# Design review: an antibody Fv against a tRNA-binding protein

The binder covers an arginine-rich surface, interspersed with prolines and leucines, on a tRNA-binding protein from the Terrabacteria group. All structures and binding effects here are a computational model's presumably reasonable guesses, not measurements.

Target sequence: MGATSEDFQRLDIRVGKIVEVGELAQARKPSYRLTIDFGPLGRRRSVAAAKTNYGRDDLLNRQVVCVFNLPPRRVAGVLSEVLVLAATEADGTLRLLRPDTEAELGSQIT

Starting design: VH: EVQLVESGAEVKKPGSSVKVSCKASGYTFIKYSIHWVRQAPGQGLEWMGGIVPAFGTPYYAQKFQGRVTITADESTSTAYMELSSLRSEDTAVYYCARVLRGSVTAFDVWGQGTTVTVSS VL: QSALTQPASVSGSLGQSVTISCTGTSSDVDYDYYVSWYQQHPGKAPNLMIYEDYRSSGVSNRFSGSKSGNTASLTISGLQAEDEADYYCSSDALNDLVVFGGGTKLTVL

Structure prediction before any mutation:
């Protein structure tokens, strides 16, 4: 058998909102450093290679979907605490995931 | 009701190893990282490393790389820290701590500490 | 040498405010803003007081955190006898995922 629902339940996936967008020097891919608000869970840092098709105004206040329980990574000197989920198109373009309508911050994805 | 309960005090000889356990209860074990911090008598806090139990992926402070092994057993909700090649300067209280979800530095629940004494 | 520098001690009188500083060096500290503060009474495990600018659950609003540049500050207002303890800051760093400051002993006069 393939993956089970228990395998999916191991992931901690939450809705957040981008509240800060900053430059990321020396990133190999055009990237932003992000601060993301998860409501009662507080804020977390991340890095996303979204600069080629998103401007700062497109990202600020945008809801996103993030994985909380992966090992933290350092990207171009910046700590990335959570993984921002995106669809990757055939040409490598990232399309950020978000709820269809605005969700309560910190909501779990099930 | 969230608790981390550590194993009992240890007295060890130089050159031996010690393995401290940290039993977690009251929360979903695989959703949080567990880190290890030690404190020598009269000294400050010193970070040793941590683990993400969901993936079994440990990470270590540079000072302890090669001497420390951190593991987790999901079936018992228990994390372990093993320190090898013990020296007298390893005499300390060893804490496990839970990291707030998705954080790196916010240790929101601590074990009571395990005293390890290294003497000949 | 810790990448986070704290004064060895500070003191204050009952009812006054004190501030404890935590300064990162430029070579080893990620200047990202996630500084955590811990209180430790003798013989006890540390207790998380502040992470970033949030108070941990159950922590009095007499405790507040702030950051300016590479210096984070813990401010304790309305000082009480039980606030006498050791205080540690922590942050991520370039070489290690977590570093602690050297600690500050707070004496309540």
């Amino acid at each position: 058998m393939g993956a089970t629902s228990e395998d999916f339940q191991r992931l901690d996936i939450r809705v957040g909102k981008i509240v800060e967008v900053g430059e990321l020097a020396q990133a190999r891919k055009p990237s932003y450093r992000l601060t993301i608000d998860f409501g009662p869970l507080g804020r977390r840092r991340s890095v996303a290679a979204a600069k080629t098709n998103y401007g700062r105004d497109d990202l600020l206040n945008r809801q996103v979907v993030c994985v909380f329980n992966l090992p933290p990574r350092r990207v171009a000197g910046v700590l990335s605490e959570v993984l921002v989920l995106a669809a990757t198109e055939a040409d490598g373009t990232l399309r950020l995931l978000r709820p269809d309508t605005e969700a309560e911050l910190g909501s779990q994805i099930t | 009701e969230v608790q981390l309960v550590e194993s009992g005090a240890e007295v060890k000889k130089p050159g031996s190893s010690v393995k401290v356990s940290c039993k977690a209860s009251g929360y979903t074990f695989i959703k949080y990282s567990i880190h290890w911090v030690r404190q020598a008598p009269g000294q400050g806090l010193e970070w040793m490393g941590g683990i993400v139990p969901a993936f079994g992926t440990p990470y270590y402070a540079q000072k302890f790389q090669g001497r420390v092994t951190i593991t987790a057993d999901e079936s018992t909700s228990t994390a372990y820290m093993e320190l090898s090649s013990l020296r007298s300067e390893d005499t300390a209280v060893y804490y496990c701590a839970r990291v707030l979800r998705g954080s790196v530095t916010a240790f929101d629940v601590w074990g009571q500490g395990t005293t390890v004494t290294v003497s000949s | 040498q810790s990448a986070l520098t704290q004064p060895a001690s500070v003191s204050g009188s009952l009812g006054q405010s004190v501030t404890i500083s935590c300064t990162g060096t430029s070579s080893d500290v990620d200047y990202d803003y996630y500084v955590s503060w811990y209180q430790q009474h003798p013989g006890k495990a540390p207790n998380l007081m502040i992470y970033e600018d949030y108070r941990s659950s159950g922590v009095s609003n007499r405790f507040s955190g702030s950051k300016s540049g590479n210096t984070a500050s813990l401010t304790i207002s309305g000082l009480q006898a039980e606030d006498e303890a050791d205080y540690y800051c922590s942050s991520d760093a370039l070489n290690d995922l977590v570093v602690f400051g050297g600690g500050t002993k707070l004496t309540v006069l």

Numbering is sequential along each chain. Binder residues are marked VH or VL, and unmarked residues belong to the target. Each trial modifies the incumbent, the best design so far.

## 1. VH I30D, VH T57E and VL D30E

With these changes, predicted binding comes out far weaker than for the starting design, which remains the incumbent. Originally, VH Ile30 rests against Arg10 and VH Thr57 against Pro71, while VL Asp30 only grazes the target. Carboxylates may suit the two packing sites poorly, but the variant cannot be placed reliably, and no change can be blamed individually.

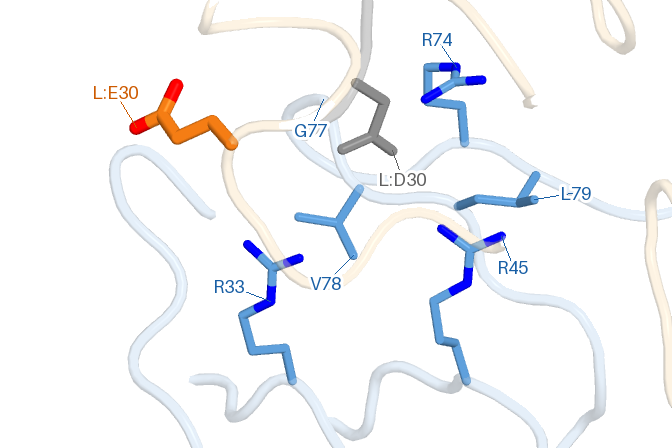
VL D30E is overlaid on the earlier pose near Arg33, Gly77 and Val78, with the old side chain gray, the new one orange and target residues blue. Here and below, any dashes link polar atoms that lie close in one sampled model; some don't hold up in repeat predictions, and the text doesn't count them.

## 2. VH A54L

The modelled interaction of the VH A54L variant gains strength, making it the incumbent. In CDR-H2, alanine's backbone hydrogen bond to Arg10 gives way to leucine packing against that residue, plausibly along its hydrocarbon stem. VH Tyr59 also gains a hydrogen bond to the Pro72 backbone, while VH Lys31 loses those to Gln9 and Leu11.

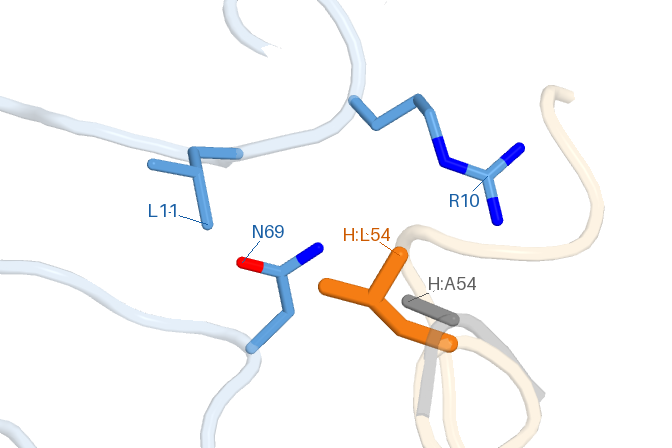
VH A54L is shown with Arg10, Leu11 and Asn69.

## 3. VH G102E, VL Y33S and VL L94D

The predicted effect of these changes is much weaker binding, so they are dropped. In the incumbent, the VH Gly102 backbone hydrogen-bonds to Arg44, whereas VL Tyr33 and VL Leu94 merely brush Arg45 and Arg74, respectively. Replacing glycine may disturb CDR-H3, though this is tentative with simultaneous changes and no dependable pose.

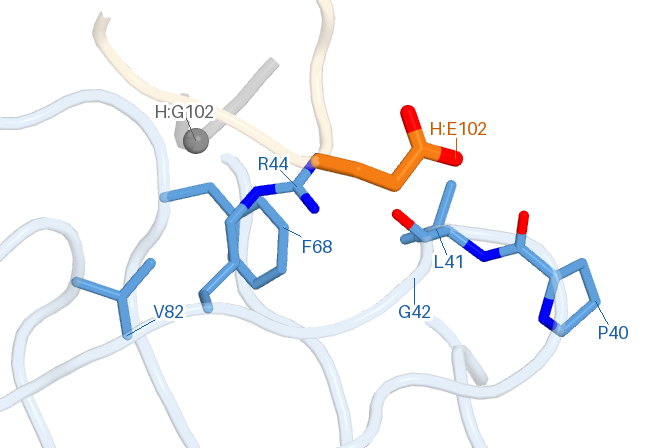
VH G102E is overlaid on the earlier pose near Leu41, Gly42 and Arg44.

## 4. VL Y34F

In the VL Y34F variant, the computed interaction is roughly preserved, and the incumbent stays. Without its hydroxyl, this CDR-L1 ring goes from skimming Arg45 to lying against Arg43, Arg44 and Arg45. Arg45 also switches its salt bridge from VL Glu52 to VL Asp92, so gains and losses may cancel.

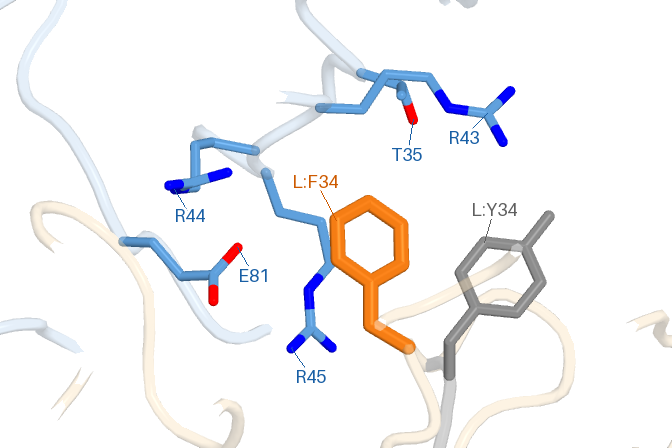
VL Y34F is shown with Arg43, Arg44 and Arg45.

## 5. VH Y59A, VL Y34F and VL Y54A

Against the target, these changes make for a binder of about the same predicted strength, and they are not kept. The alanines give up the contacts of VH Tyr59 with Pro71 and Pro72, and of VL Tyr54 with Gly42 and Arg43. Either these matter little, or gains compensate, such as VL Phe34 settling against Arg45 and VH Lys31 recovering its hydrogen bonds.

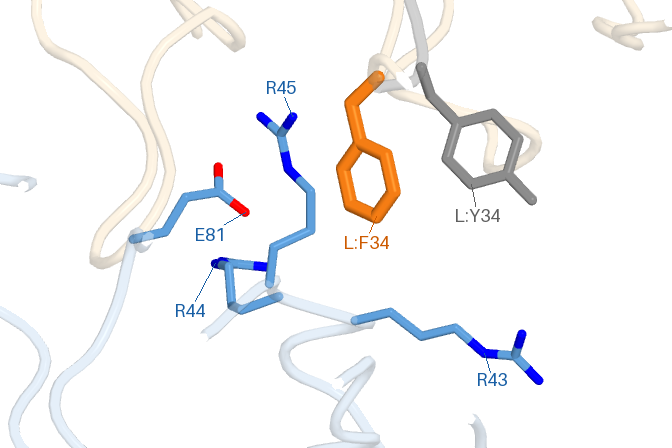
VL Y34F appears beside Arg43, Arg45 and Glu81.

## 6. VL D30G

Put simply, VL D30G is expected to make the binder stick less tightly, so aspartate stays. Its salt bridge from CDR-L1 to Arg33 disappears, and glycine makes no lasting contact. VL Asp32 also stops packing against Arg33, suggesting that the lost charge, or added flexibility, loosens this loop's hold.

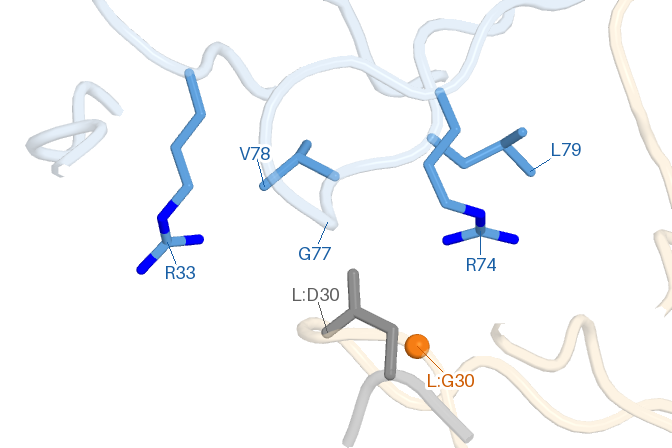
VL D30G is shown with Arg33, Arg74 and Val78.

## 7. VH F55L

With VH F55L, computed binding comes out stronger, and the variant becomes the incumbent. Phenylalanine in CDR-H2 contacts Leu70 and Pro71; leucine keeps only Pro71, but neighboring VH Leu54 now reaches Asn69. The smaller hydrophobic side chain may let the loop sit more comfortably.

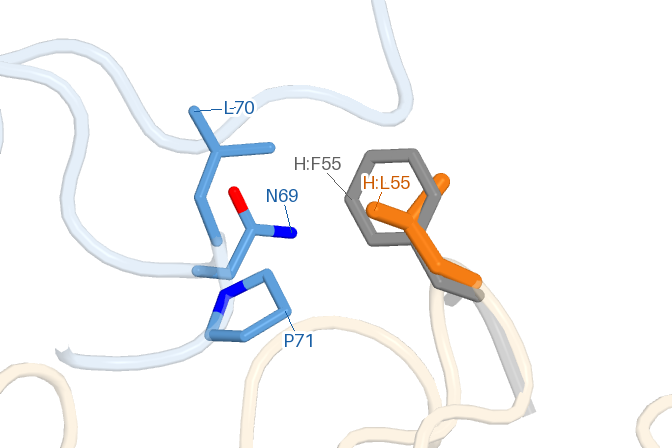
VH F55L is shown with Asn69, Leu70 and Pro71.

## 8. VH R101Y

The predicted interaction of the VH R101Y variant loses much of its strength, and the change is discarded. VH Arg101 in CDR-H3 forms a salt bridge with Asp12, lies against Phe68 and hydrogen-bonds through its backbone to Arg44. The variant has no trustworthy pose. Neutral tyrosine cannot replace the salt bridge, which probably outweighs any relief from repulsion by nearby Arg14.

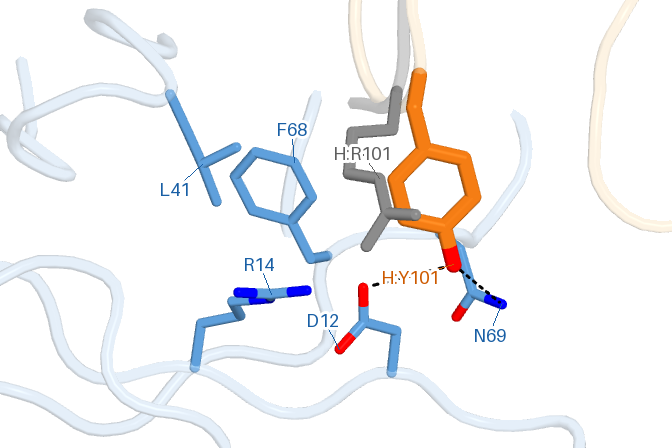
VH R101Y is shown with Asp12, Arg14 and Phe68.

## 9. VL Y34F

The expected effect of VL Y34F, now alongside VH Leu55, is binding that is neither stronger nor weaker, so the incumbent stands. This time the ring's packing against Arg45 fades to a glancing contact. The hydroxyl again seems to matter little.

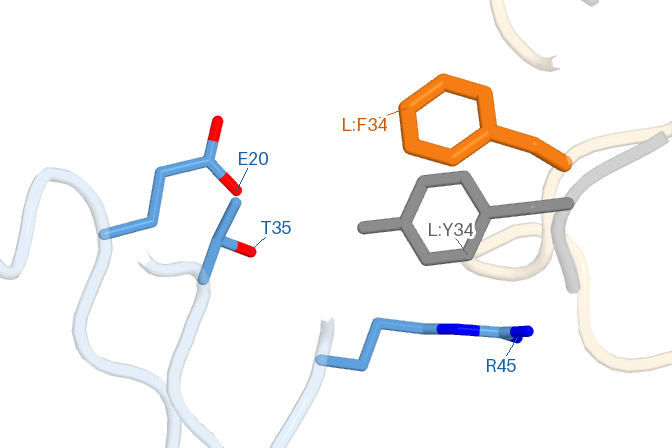
VL Y34F is shown with Glu20, Thr35 and Arg45.

## 10. VH V104Y, VL D30I and VL E52M

In this variant, the modelled interaction is greatly weakened, and nothing carries forward. VH Val104 nestles against Pro72 and Leu79, with a backbone hydrogen bond to Glu81. Tyrosine keeps Pro72 but trades the others for a hydrogen bond to the Leu70 backbone. VL Ile30 forfeits the Arg33 salt bridge, and VL Met52 only brushes Arg43, where glutamate had no stable contact. Both added bulk and lost charge may contribute.

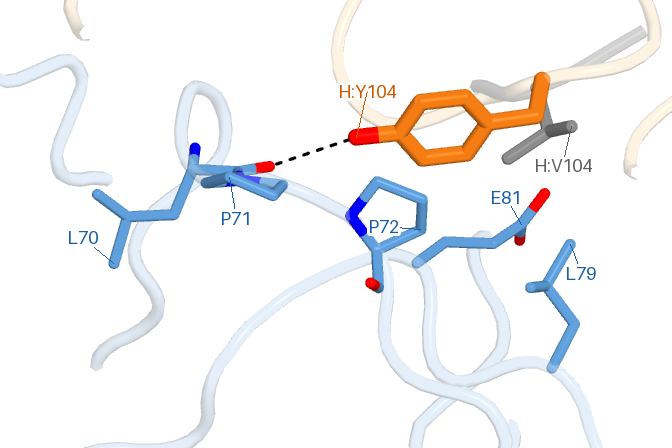
VH V104Y is shown with Leu70, Pro72, Leu79 and Glu81.

## 11. VH I30Q, VH L54T and VL D53Q

These changes make for a far worse predicted binder and are set aside. In the incumbent, VH Ile30 and VH Leu54 both lean on Arg10, while VL Asp53 pairs with Arg43. No reliable pose emerges, so reduced hydrophobic packing and the missing charge are only candidate causes.

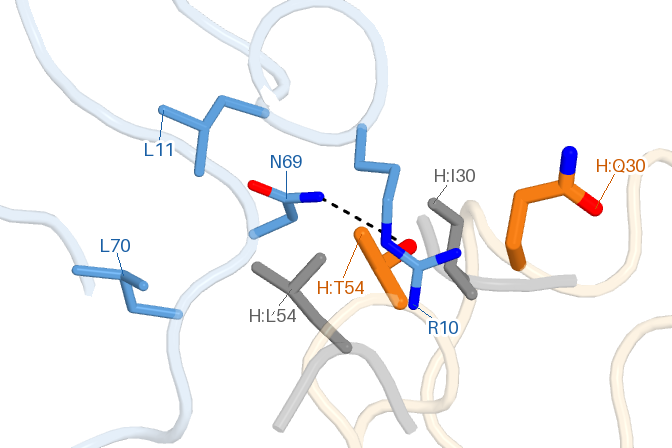
VH L54T and VH I30Q are shown with Arg10 and Asn69.

## 12. VH P53T, VL Y34F and VL L94R

Together, these changes are predicted to make the binder stick more tightly, and all enter the incumbent. VH position 53 still has no stable target contact, VL position 34 still rests against Arg45, and VL position 94 still grazes Arg74 and Gly77. VL Asp32 loses its packing against Arg33. The contacts do not explain the gain, and no single change can take credit.

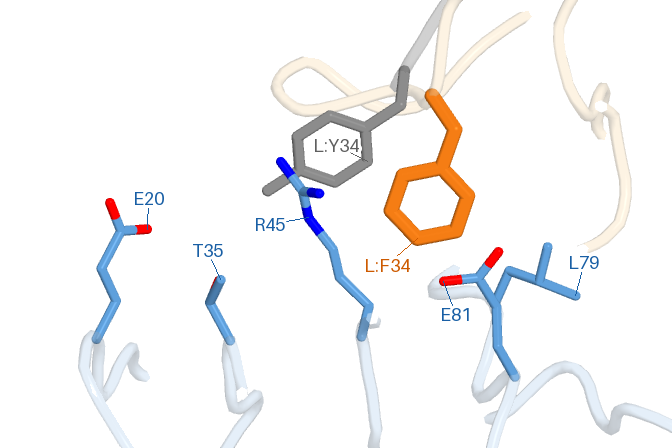
VL Y34F appears with Thr35, Arg45 and Glu81.

## 13. VH G102V

With VH G102V, modelled binding comes out far weaker, so glycine stays. Valine retains the backbone hydrogen bond to Arg44 and adds contacts with Leu41 and Gly42, but VH Val104 shifts its packing from Leu79 to Glu81. A side chain here may displace or strain CDR-H3, which would also fit trial 3.

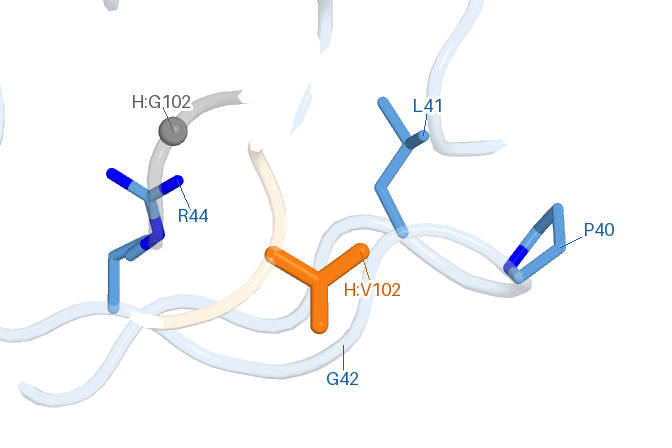
VH G102V is shown near Leu41, Gly42 and Arg44, with the old binder overlaid on the new pose.

## 14. VH I30E, VH V52F and VH Y59K

This variant's computed interaction loses a great deal of strength, and the incumbent holds. VH Glu30 keeps isoleucine's contacts with Arg10 and Asn69, and VH Phe52 adds Pro72 to valine's Pro71 contact. However, VH Lys59 scarcely reaches Pro71, where tyrosine covers both prolines. VH Leu54 also loses Asn69 and VH Leu55 loses Pro71, suggesting that the combination unsettles CDR-H2.

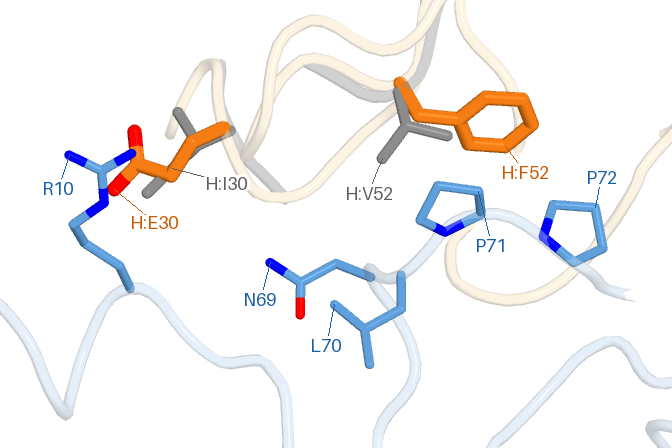
VH V52F and VH I30E are shown with Arg10, Asn69, Pro71 and Pro72.

## 15. VH Y59H

The predicted effect of VH Y59H is essentially unchanged binding, and it is not adopted. Histidine stays against Pro72 but loses tyrosine's Pro71 contact and hydrogen bond to the Pro72 backbone. As in trial 5, these appear dispensable.

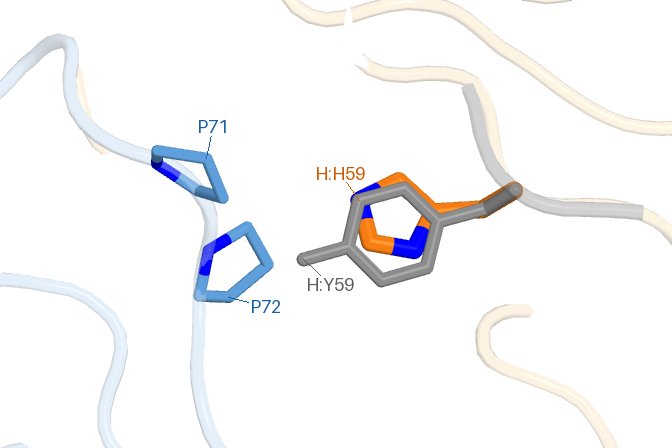
VH Y59H is shown with Pro71 and Pro72.

## The final design and what the target favors

The best design comes from trial 12. It carries VH P53T, VH A54L, VH F55L, VL Y34F and VL L94R, and is predicted to bind far better than the start, with a confidently modelled interface.

Final design: VH: EVQLVESGAEVKKPGSSVKVSCKASGYTFIKYSIHWVRQAPGQGLEWMGGIVTLLGTPYYAQKFQGRVTITADESTSTAYMELSSLRSEDTAVYYCARVLRGSVTAFDVWGQGTTVTVSS VL: QSALTQPASVSGSLGQSVTISCTGTSSDVDYDYFVSWYQQHPGKAPNLMIYEDYRSSGVSNRFSGSKSGNTASLTISGLQAEDEADYYCSSDARNDLVVFGGGTKLTVL

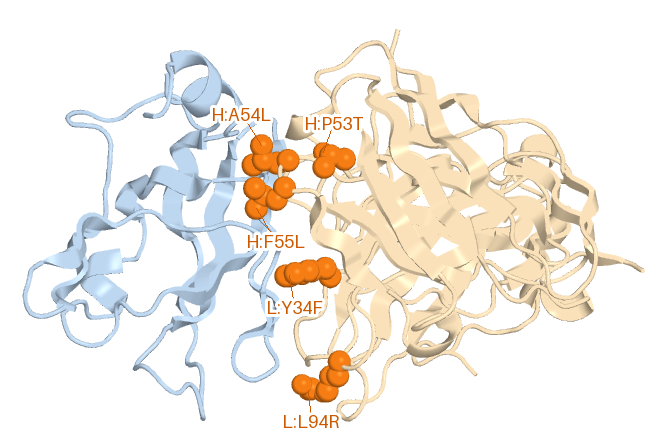
The final complex shows the target in pale blue and the binder in pale orange, with side chains that differ from the start as orange spheres.

The predictions favor medium-sized aliphatic side chains in CDR-H2: VH Leu54 against Arg10 and Asn69, and VH Leu55 against Pro71. In CDR-H3, they favor positively charged VH Arg101 opposite Asp12, VH Gly102 beside Arg44 and, less certainly, compact VH Val104 against Pro72 and Leu79. VL Asp30 is favored opposite Arg33. VL Asp32, VL Asp53 and VL Asp92 also pair with target arginines, though none is tested alone.

The modelled interface tolerates histidine at VH position 59 and either tyrosine or phenylalanine at VL position 34. The predictions argue against removing the charge of VH Arg101 or VL Asp30, or enlarging VH Gly102. From combined changes only, they also discourage polar replacements for VH Ile30 and bulky rings at VH positions 52 and 104.